A phenylalanine on one of the target's helices sat in the middle of this site, with a tyrosine and an arginine about a turn away. The target was a type II toxin-antitoxin system VapC family toxin from Alphaproteobacteria, and the binder was a 113-residue nanobody. Every structure and outcome here was computed, with nothing measured at the bench.

Target sequence: MSIAVLDSSAFLALVYGETGGEIVAERCRNGLMSTVNYSEVLTKQVERSQLGGAVTRYAKFLEIAIVDFDRELAEATAQLRRITRDRGLSFGDRACLALAIREKGYVLTADQAWKGLDVGCDIEMIR

Starting nanobody: QVQLVESGGGLVQPGRSLRLSCAASGYPLSNSLTAWYRQAPGKQRELVASILNNIYTKYADSVKGRFTISRDNGKNTVYLQMNSLKPEDTAVYYCNVPPYDYWGQGTQVTVSS

Structure prediction before any mutation:
């Protein structure tokens, strides 16, 4: 069974109850998130002055593994620039994608820029 | 204003049942991770049960098979059905919603002979 890899938009939809969050909840148990995307989600928590650790509690409850962004992923993230440039995928988006490709998983995302992208793994839009 | 109100606590004999309710206003509980915690005198607050999407539930080992967490989205309320109560279940029970760390004021459950 293919492993779900969450970009920041998907995990935020889950944590804050946005449209598509229910799909994330159904798909993401035992899934993965890069430390890059984890930092992006924690940044949103800080911006909302939420000190209760909601991001960590959701990740723990669903047994989502937070995977370090190592040198191999950094190189893969850079290589992905060539085929994602026209869609405007950020550094964090490419880090998520690099992890999904390495782990032979698929990406969960709310970001429409990913729709129809042909990059070496499947992408599921949550809305 | 988000408000969580627990109810349903009381004094009961061992072996009896209680149903706790946590009614939320100002925040939809659908798709939220909602939890019941309890705190016995002289002890740290401990997780009792959690629910996400009416699909995923987790329970403390000490209550598995006796307690059931559920949610009614139409009433924006989470329940804790507590069966086969034991004196060890005596505590103040709180509900919690983590995105904004909302807590209720708690409801006392006392199980004694």
């Amino acid at each position: 069974m293919s492993i779900a890899v969450l970009d920041s938009s998907a995990f935020l939809a889950l944590v804050y109850g946005e449209t598509g969050g229910e799909i994330v909840a159904e798909r993401c148990r035992n899934g993965l998130m890069s430390t890059v995307n984890y930092s992006e989600v924690l940044t949103k928590q800080v911006e909302r002055s939420q000190l209760g650790g909601a991001v960590t509690r959701y990740a723990k409850f669903l047994e989502i593994a937070i995977v370090d962004f190592d040198r191999e992923l950094a190189e893969a993230t850079a290589q992905l620039r060539r085929i994602t440039r026209d869609r405007g995928l950020s550094f964090g988006d490419r880090a998520c994608l690099a992890l999904a490709i390495r782990e032979k998983g698929y990406v969960l995302t709310a970001d429409q820029a990913w729709k129809g992208l042909d990059v070496g793994c499947d992408i599921e839009m949550i809305r | 204003q988000v408000q969580l109100v627990e109810s349903g606590g009381g004094l009961v004999q061992p072996g009896r049942s209680l149903r706790l309710s946590c009614a939320a206003s100002g925040y939809p509980l659908s798709n939220s991770l909602t939890a019941w915690y309890r705190q016995a005198p002289g002890k740290q607050r401990e997780l009792v049960a959690s629910i996400l999407n009416n699909i995923y539930t987790k329970y403390a080992d000490s209550v598995k098979g006796r307690f059931t967490i559920s949610r009614d989205n139409g009433k924006n309320t989470v329940y804790l059905q507590m069966n086969s109560l034991k004196p060890e279940d005596t505590a103040v029970y709180y509900c919690n919603v983590p995105p904004y760390d909302y807590w209720g004021q708690g409801t006392q459950v006392t199980v004694s002979s």

Numbering runs sequentially along each chain and follows no antibody scheme. In the starting model, the nanobody's Leu33 in CDR1 and Ser50, Leu52, Tyr56 and Lys58 in CDR2 surrounded that phenylalanine, Phe61. Its Tyr37 and Asn96 hydrogen-bonded to target Arg57. Each candidate was built on the best design so far, the incumbent, and compared with it.

The first candidate had arginine in place of Ser50, and the modelled interface deteriorated sharply. The small CDR2 serine had rested against target Phe61, whereas the arginine version could not be placed reliably on the target. A long, charged side chain probably had no room beside that ring.

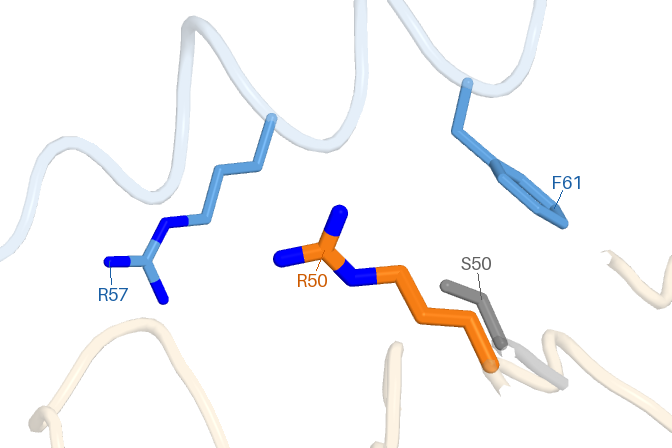
Arginine in place of Ser50, with the old side chain gray, the new one orange, and target Arg57 and Phe61 blue. In every panel, a dashed line is a polar contact in that particular model; only those that persist from model to model count as bonds in the text.

Glutamate in place of Pro98, in CDR3, was predicted to be harmless but no improvement. Proline had lain against target Ala54 and Arg57; glutamate touched Ala54 and Tyr58 and formed a salt bridge with Arg57. However, the nanobody's Tyr37 and Asn96 lost their hydrogen bonds to that arginine, so gain and loss may have cancelled. The starting design remained the incumbent.

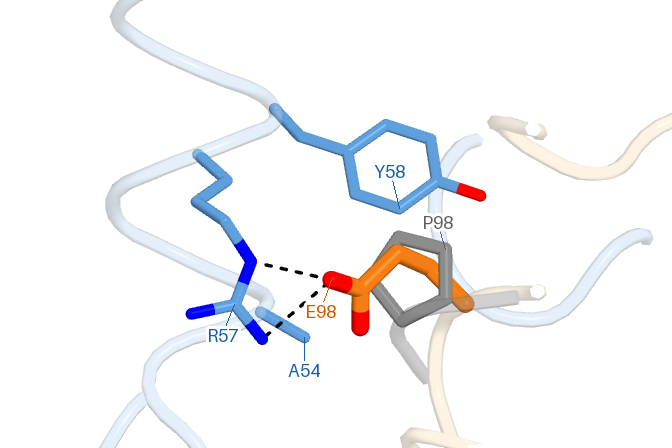
Glutamate in place of Pro98, beside target Ala54, Arg57 and Tyr58.

The next candidate combined arginine in place of Asn31, tyrosine in place of Asn53, threonine in place of Asn54 and valine in place of Pro98, and it outperformed the incumbent in silico. The asparagines at 31 and 53 had only grazed the target. Now Arg31 hydrogen-bonded to the backbone of target Gly17, while Tyr53 lay across target Gly21, Glu22 and Ala25 and bonded to the Glu22 backbone. Glycine and alanine leave a helix surface open to a flat ring. Val98 added target Tyr58 to proline's contacts, and position 54 still had no lasting partner. No single substitution could claim the credit, and all four were carried forward.

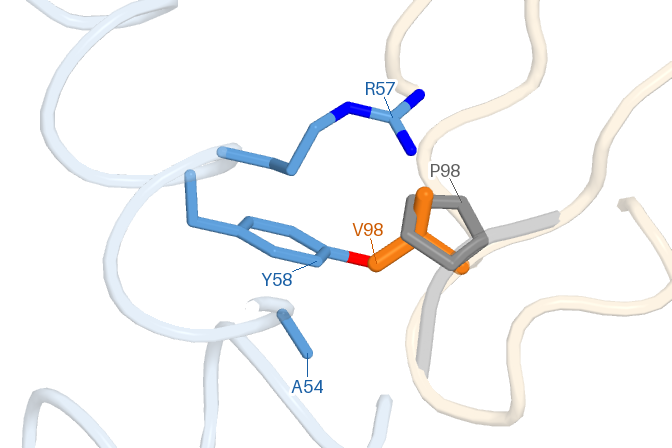
Valine in place of Pro98, with target Ala54, Arg57 and Tyr58.

Valine in place of Ser50, methionine in place of Leu52, phenylalanine in place of Tyr53 and asparagine in place of Lys58 were together computed to be unfavorable. Met52 reached target Leu14 but gave up leucine's contacts with Tyr58 and Phe61. Phe53 lacked the hydrogen bond to target Glu22, and Asn58 lost the salt bridge to target Glu63. Fresh contacts, including Val50 against target Tyr58, apparently did not cover these losses.

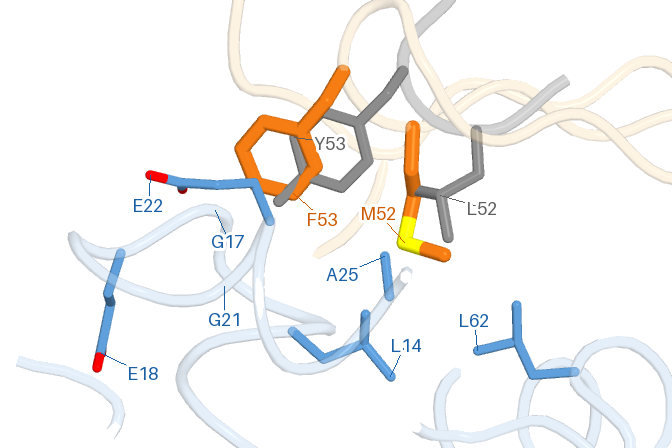
Phenylalanine in place of Tyr53 and methionine in place of Leu52, near target Leu14, Gly21, Glu22 and Leu62.

With phenylalanine in place of Leu52, the nanobody underperformed badly in silico. Leucine had fitted against target Tyr58, Phe61 and Leu62, and the substitution left no trustworthy model of the complex. Both side chains are hydrophobic, so the likely trouble was the ring's size and rigidity.

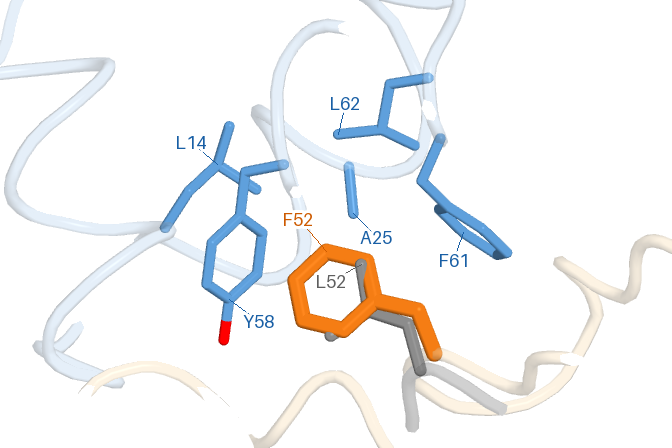
Phenylalanine in place of Leu52, with target Tyr58, Phe61 and Leu62.

Lysine in place of Tyr100 left the modelled interface about as good as before, and was not kept. The CDR3 tyrosine had touched target Tyr16 and Gln50, while lysine only brushed Gln50, and the neighboring Pro99 came away from target Val15 and Tyr16. Those particular contacts seemed to contribute little.

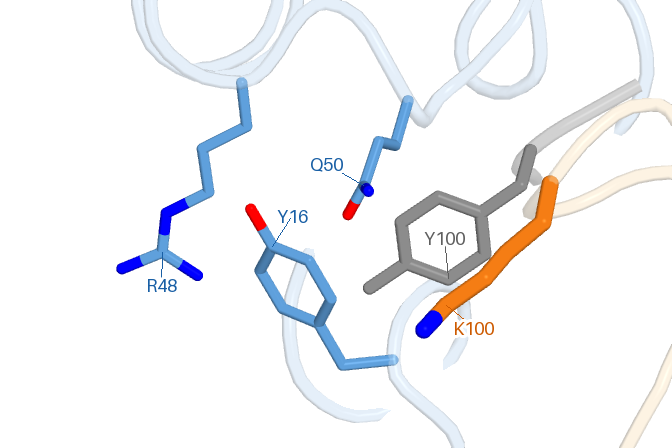
Lysine in place of Tyr100, near target Tyr16, Arg48 and Gln50.

A candidate with valine in place of Ser50, asparagine in place of Tyr53, tryptophan in place of Pro99 and alanine in place of Tyr100 was predicted to destabilize the complex greatly. Tryptophan reached beyond target Val15 and Tyr16 to Gln45, Leu51, Ala54 and Val55. But the nanobody shifted, Leu52 left target Tyr58 and Phe61, Asn53 scarcely reached the helix, and Ala100 had no steady partner. Extra contact in CDR3 may have come at the expense of the central fit, though the individual effects could not be separated.

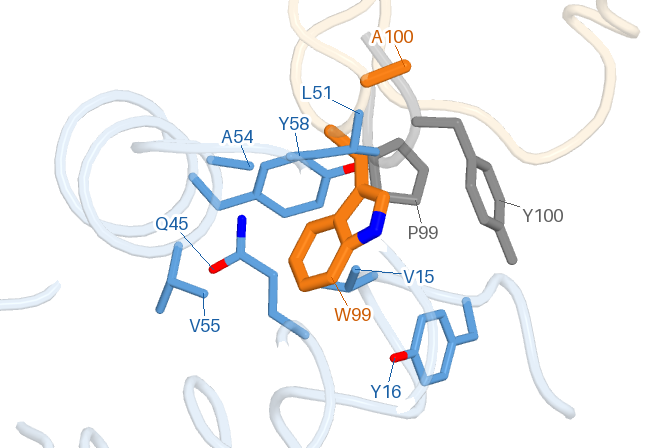
Tryptophan in place of Pro99 and alanine in place of Tyr100, with target Val15, Tyr16, Gln45 and Leu51.

Leucine in place of Ser50, threonine in place of Tyr53, asparagine in place of Tyr56 and histidine in place of Asp101 were computed to be strongly unfavorable as a set. Leu50 touched more of the target's hydrophobic patch, but the nanobody moved. Thr53 lost the tyrosine's contacts, Asn56 traded packing against target Ala25 and Phe61 for a hydrogen bond to the Ala25 backbone, and His101 gave up a salt bridge to target Arg57. Removing two rings and a charge pair plausibly outweighed the gains.

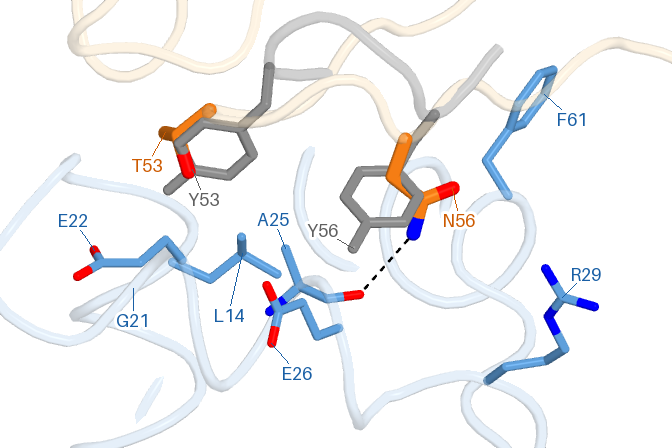
Asparagine in place of Tyr56 and threonine in place of Tyr53, near target Glu22, Ala25 and Phe61.

Proline in place of Leu33 was predicted to be very harmful. Leucine had spanned target Arg57, Tyr58 and Phe61, with its backbone hydrogen-bonded to Tyr58. Proline touched only target Val15 and Tyr58, and the nanobody repositioned, pulling Leu52 off both aromatic rings. Proline has no backbone NH and restricts the chain's shape, either of which could explain the missing hydrogen bond.

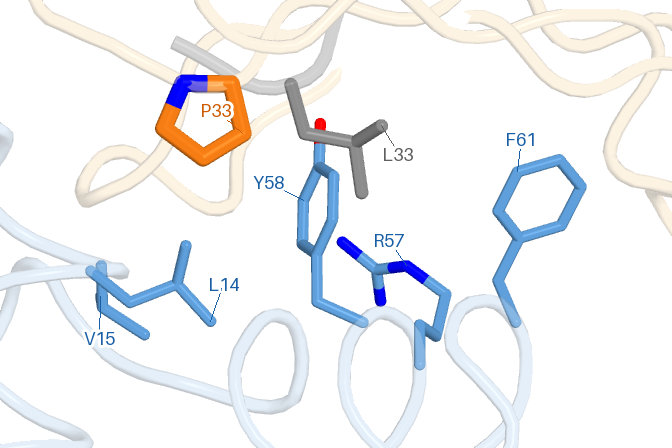
Proline in place of Leu33, with target Val15, Arg57, Tyr58 and Phe61.

With glutamate in place of Tyr53, the modelled interface deteriorated. The ring's packing along the target helix and its hydrogen bond gave way to a glancing contact with Ala25. A carboxylate probably covered that surface poorly, and may also have been repelled by target Glu22.

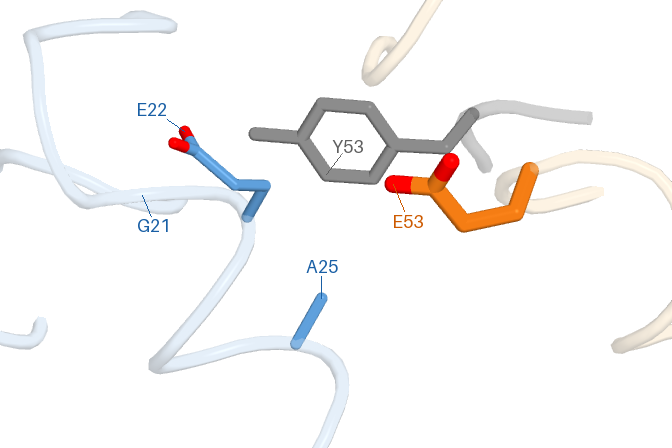
Glutamate in place of Tyr53, beside target Gly21, Glu22 and Ala25.

Aspartate in place of Leu33 underperformed by a wide margin in silico. No dependable arrangement of the two proteins emerged. Where leucine had met target Tyr58 and Phe61, a short, charged side chain was presumably costly to bury, even with target Arg57 nearby.

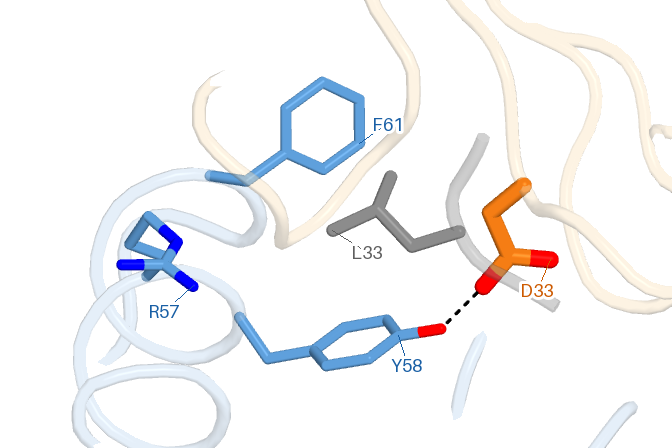
Aspartate in place of Leu33, with target Arg57, Tyr58 and Phe61.

Glutamine in place of Tyr100 was computed to be neutral, so the incumbent stayed. Like lysine, it lost target Tyr16 and only skimmed Gln50, another sign that this ring was dispensable.

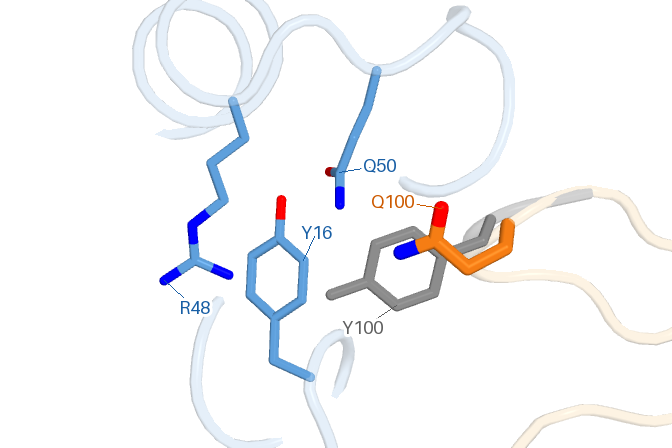
Glutamine in place of Tyr100, near target Tyr16, Arg48 and Gln50.

Putting glycine in place of Arg31 made essentially no difference in silico. The packing and hydrogen bond at target Gly17 dwindled to faint contacts, which suggested that Arg31 had not driven the earlier four-substitution gain. With nothing won, arginine was retained.

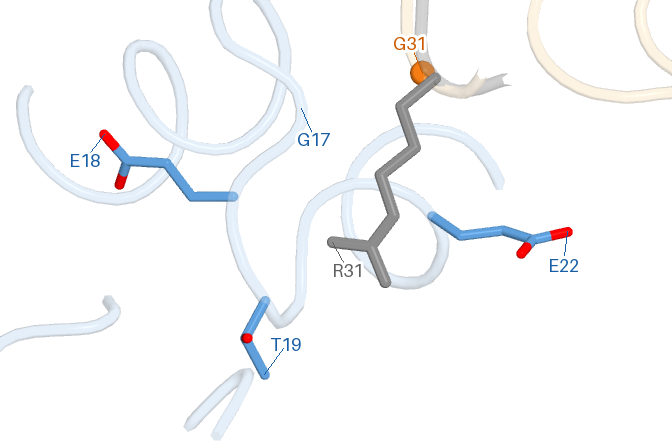
Glycine in place of Arg31, beside target Gly17, Glu18, Thr19 and Glu22.

Valine in place of the nanobody's Lys58 was predicted to destabilize the complex. Valine still leaned on target Phe61, but could neither hydrogen-bond to its backbone nor pair with target Glu63. The lysine's charged tip therefore appeared to matter, consistent with the earlier candidate that carried asparagine here.

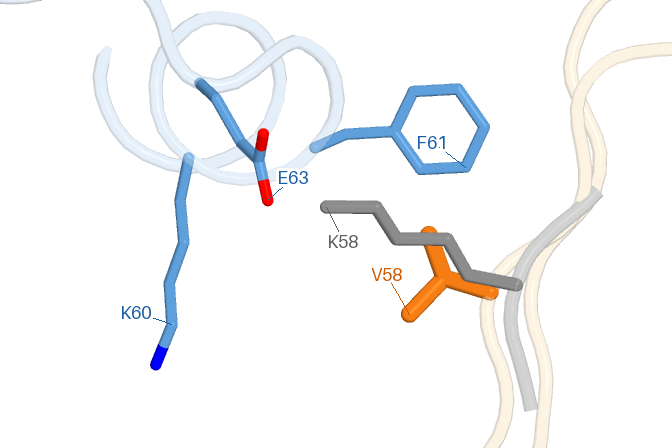
Valine in place of Lys58, with target Lys60, Phe61 and Glu63.

With leucine in place of Pro99, the modelled interface improved, and this candidate became the incumbent. Leucine touched the same target residues, Val15 and Tyr16, while Leu33 lost target Arg57 and Tyr100 lost target Tyr16. The contacts alone did not explain the gain; a snugger hydrophobic fit or a more relaxed CDR3 backbone was possible.

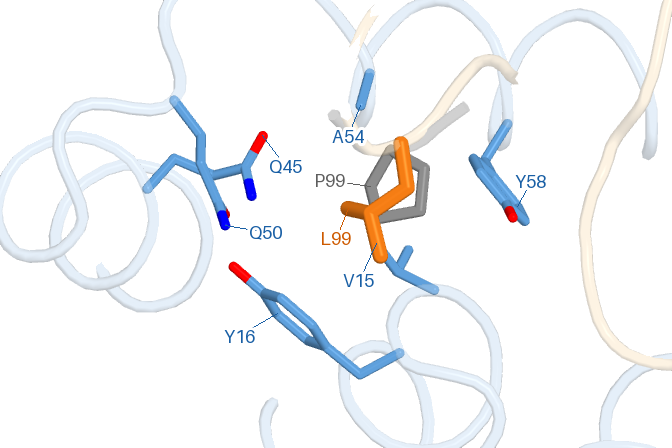
Leucine in place of Pro99, near target Val15, Tyr16 and Tyr58.

Asparagine in place of Leu52 was computed to be highly unfavorable. Leucine had been nestled against target Phe61 and Leu62, and the polar replacement yielded no convincing complex. Taken with phenylalanine and the methionine-containing candidate, this suggested that the position needed both leucine's hydrophobicity and its shape.

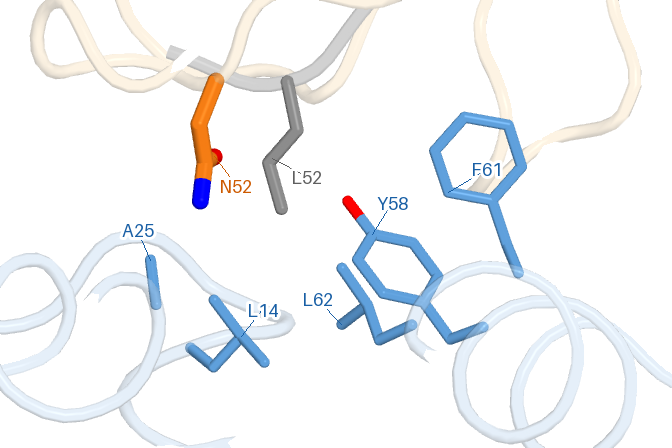
Asparagine in place of Leu52, with target Tyr58, Phe61 and Leu62.

Another candidate carried asparagine in place of Pro28, aspartate in place of Ser32, phenylalanine in place of Tyr53 and proline in place of Leu99, and it underperformed in silico. Position 28 stayed out of the interface, and Asp32 hardly reached it. Phe53 kept the helix packing without the hydrogen bond, while Pro99 met target Tyr58 instead of Val15 and Tyr16. Undoing the leucine was a plausible cause, though not isolated here, and a new salt bridge from Arg31 to target Glu22 did not rescue the set.

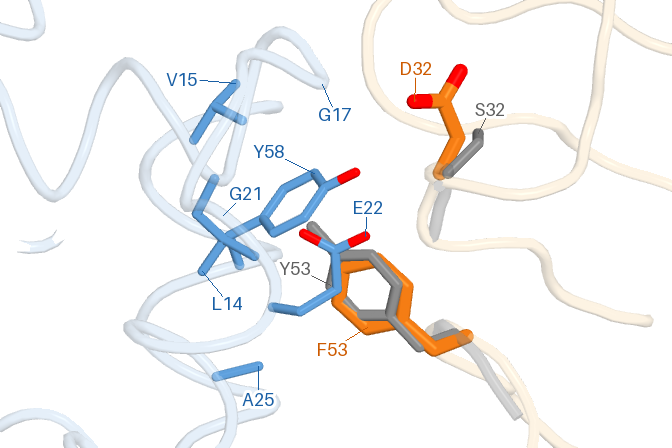
Phenylalanine in place of Tyr53 and aspartate in place of Ser32, near target Val15, Glu22, Ala25 and Tyr58.

Leucine in place of Ser32 was predicted to be helpful and was kept. The CDR1 serine had grazed target Tyr58, and leucine extended that light contact to Val15, Tyr16 and Gly17, while Asp101 gained a contact with target Gly52. Such small changes did not clearly account for the result, although leucine may have helped shield the edge of the hydrophobic patch.

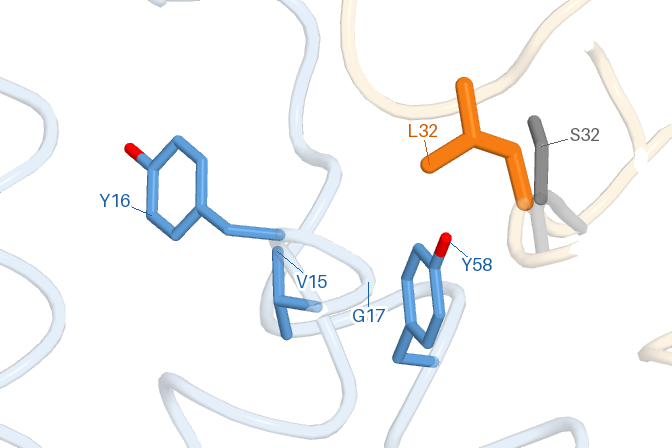
Leucine in place of Ser32, with target Val15, Tyr16, Gly17 and Tyr58.

That candidate was the best overall, far outperforming the start in silico with a confidently predicted interface. It differed from the start by Arg31, Leu32, Tyr53, Thr54, Val98 and Leu99.

Final nanobody: QVQLVESGGGLVQPGRSLRLSCAASGYPLSRLLTAWYRQAPGKQRELVASILYTIYTKYADSVKGRFTISRDNGKNTVYLQMNSLKPEDTAVYYCNVVLYDYWGQGTQVTVSS

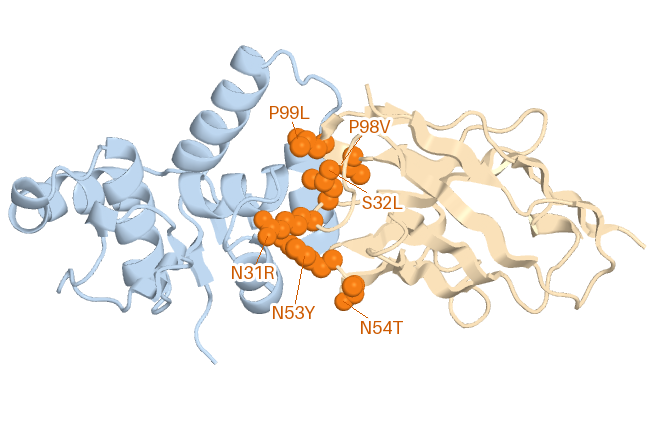
The whole final complex, with the target pale blue, the nanobody pale orange and the side chains that differ from the start as orange spheres.

Against this target, the predictions favored a closely fitted hydrophobic center: binder leucines at 33 and 52 against the target's Tyr58, Phe61 and Leu62 patch, with a small serine at 50. Around it they favored the binder's Tyr53 along the target helix from Gly21 to Ala25, its Lys58 paired with target Glu63, and leucines at 32 and 99 near target Val15 and Tyr16. The best model also kept Tyr56 on target Phe61 and surrounded target Arg57 with Tyr37, Asn96, Val98 and Asp101, although their separate contributions were not established. Binder positions 31 and 100 tolerated the single substitutions tried. The predictions argued against proline or an acid at 33, arginine at 50, a ring or polar group at 52, an acid at 53 and loss of the positive charge at 58, and against combinations that added contacts while shifting the nanobody out of its central fit.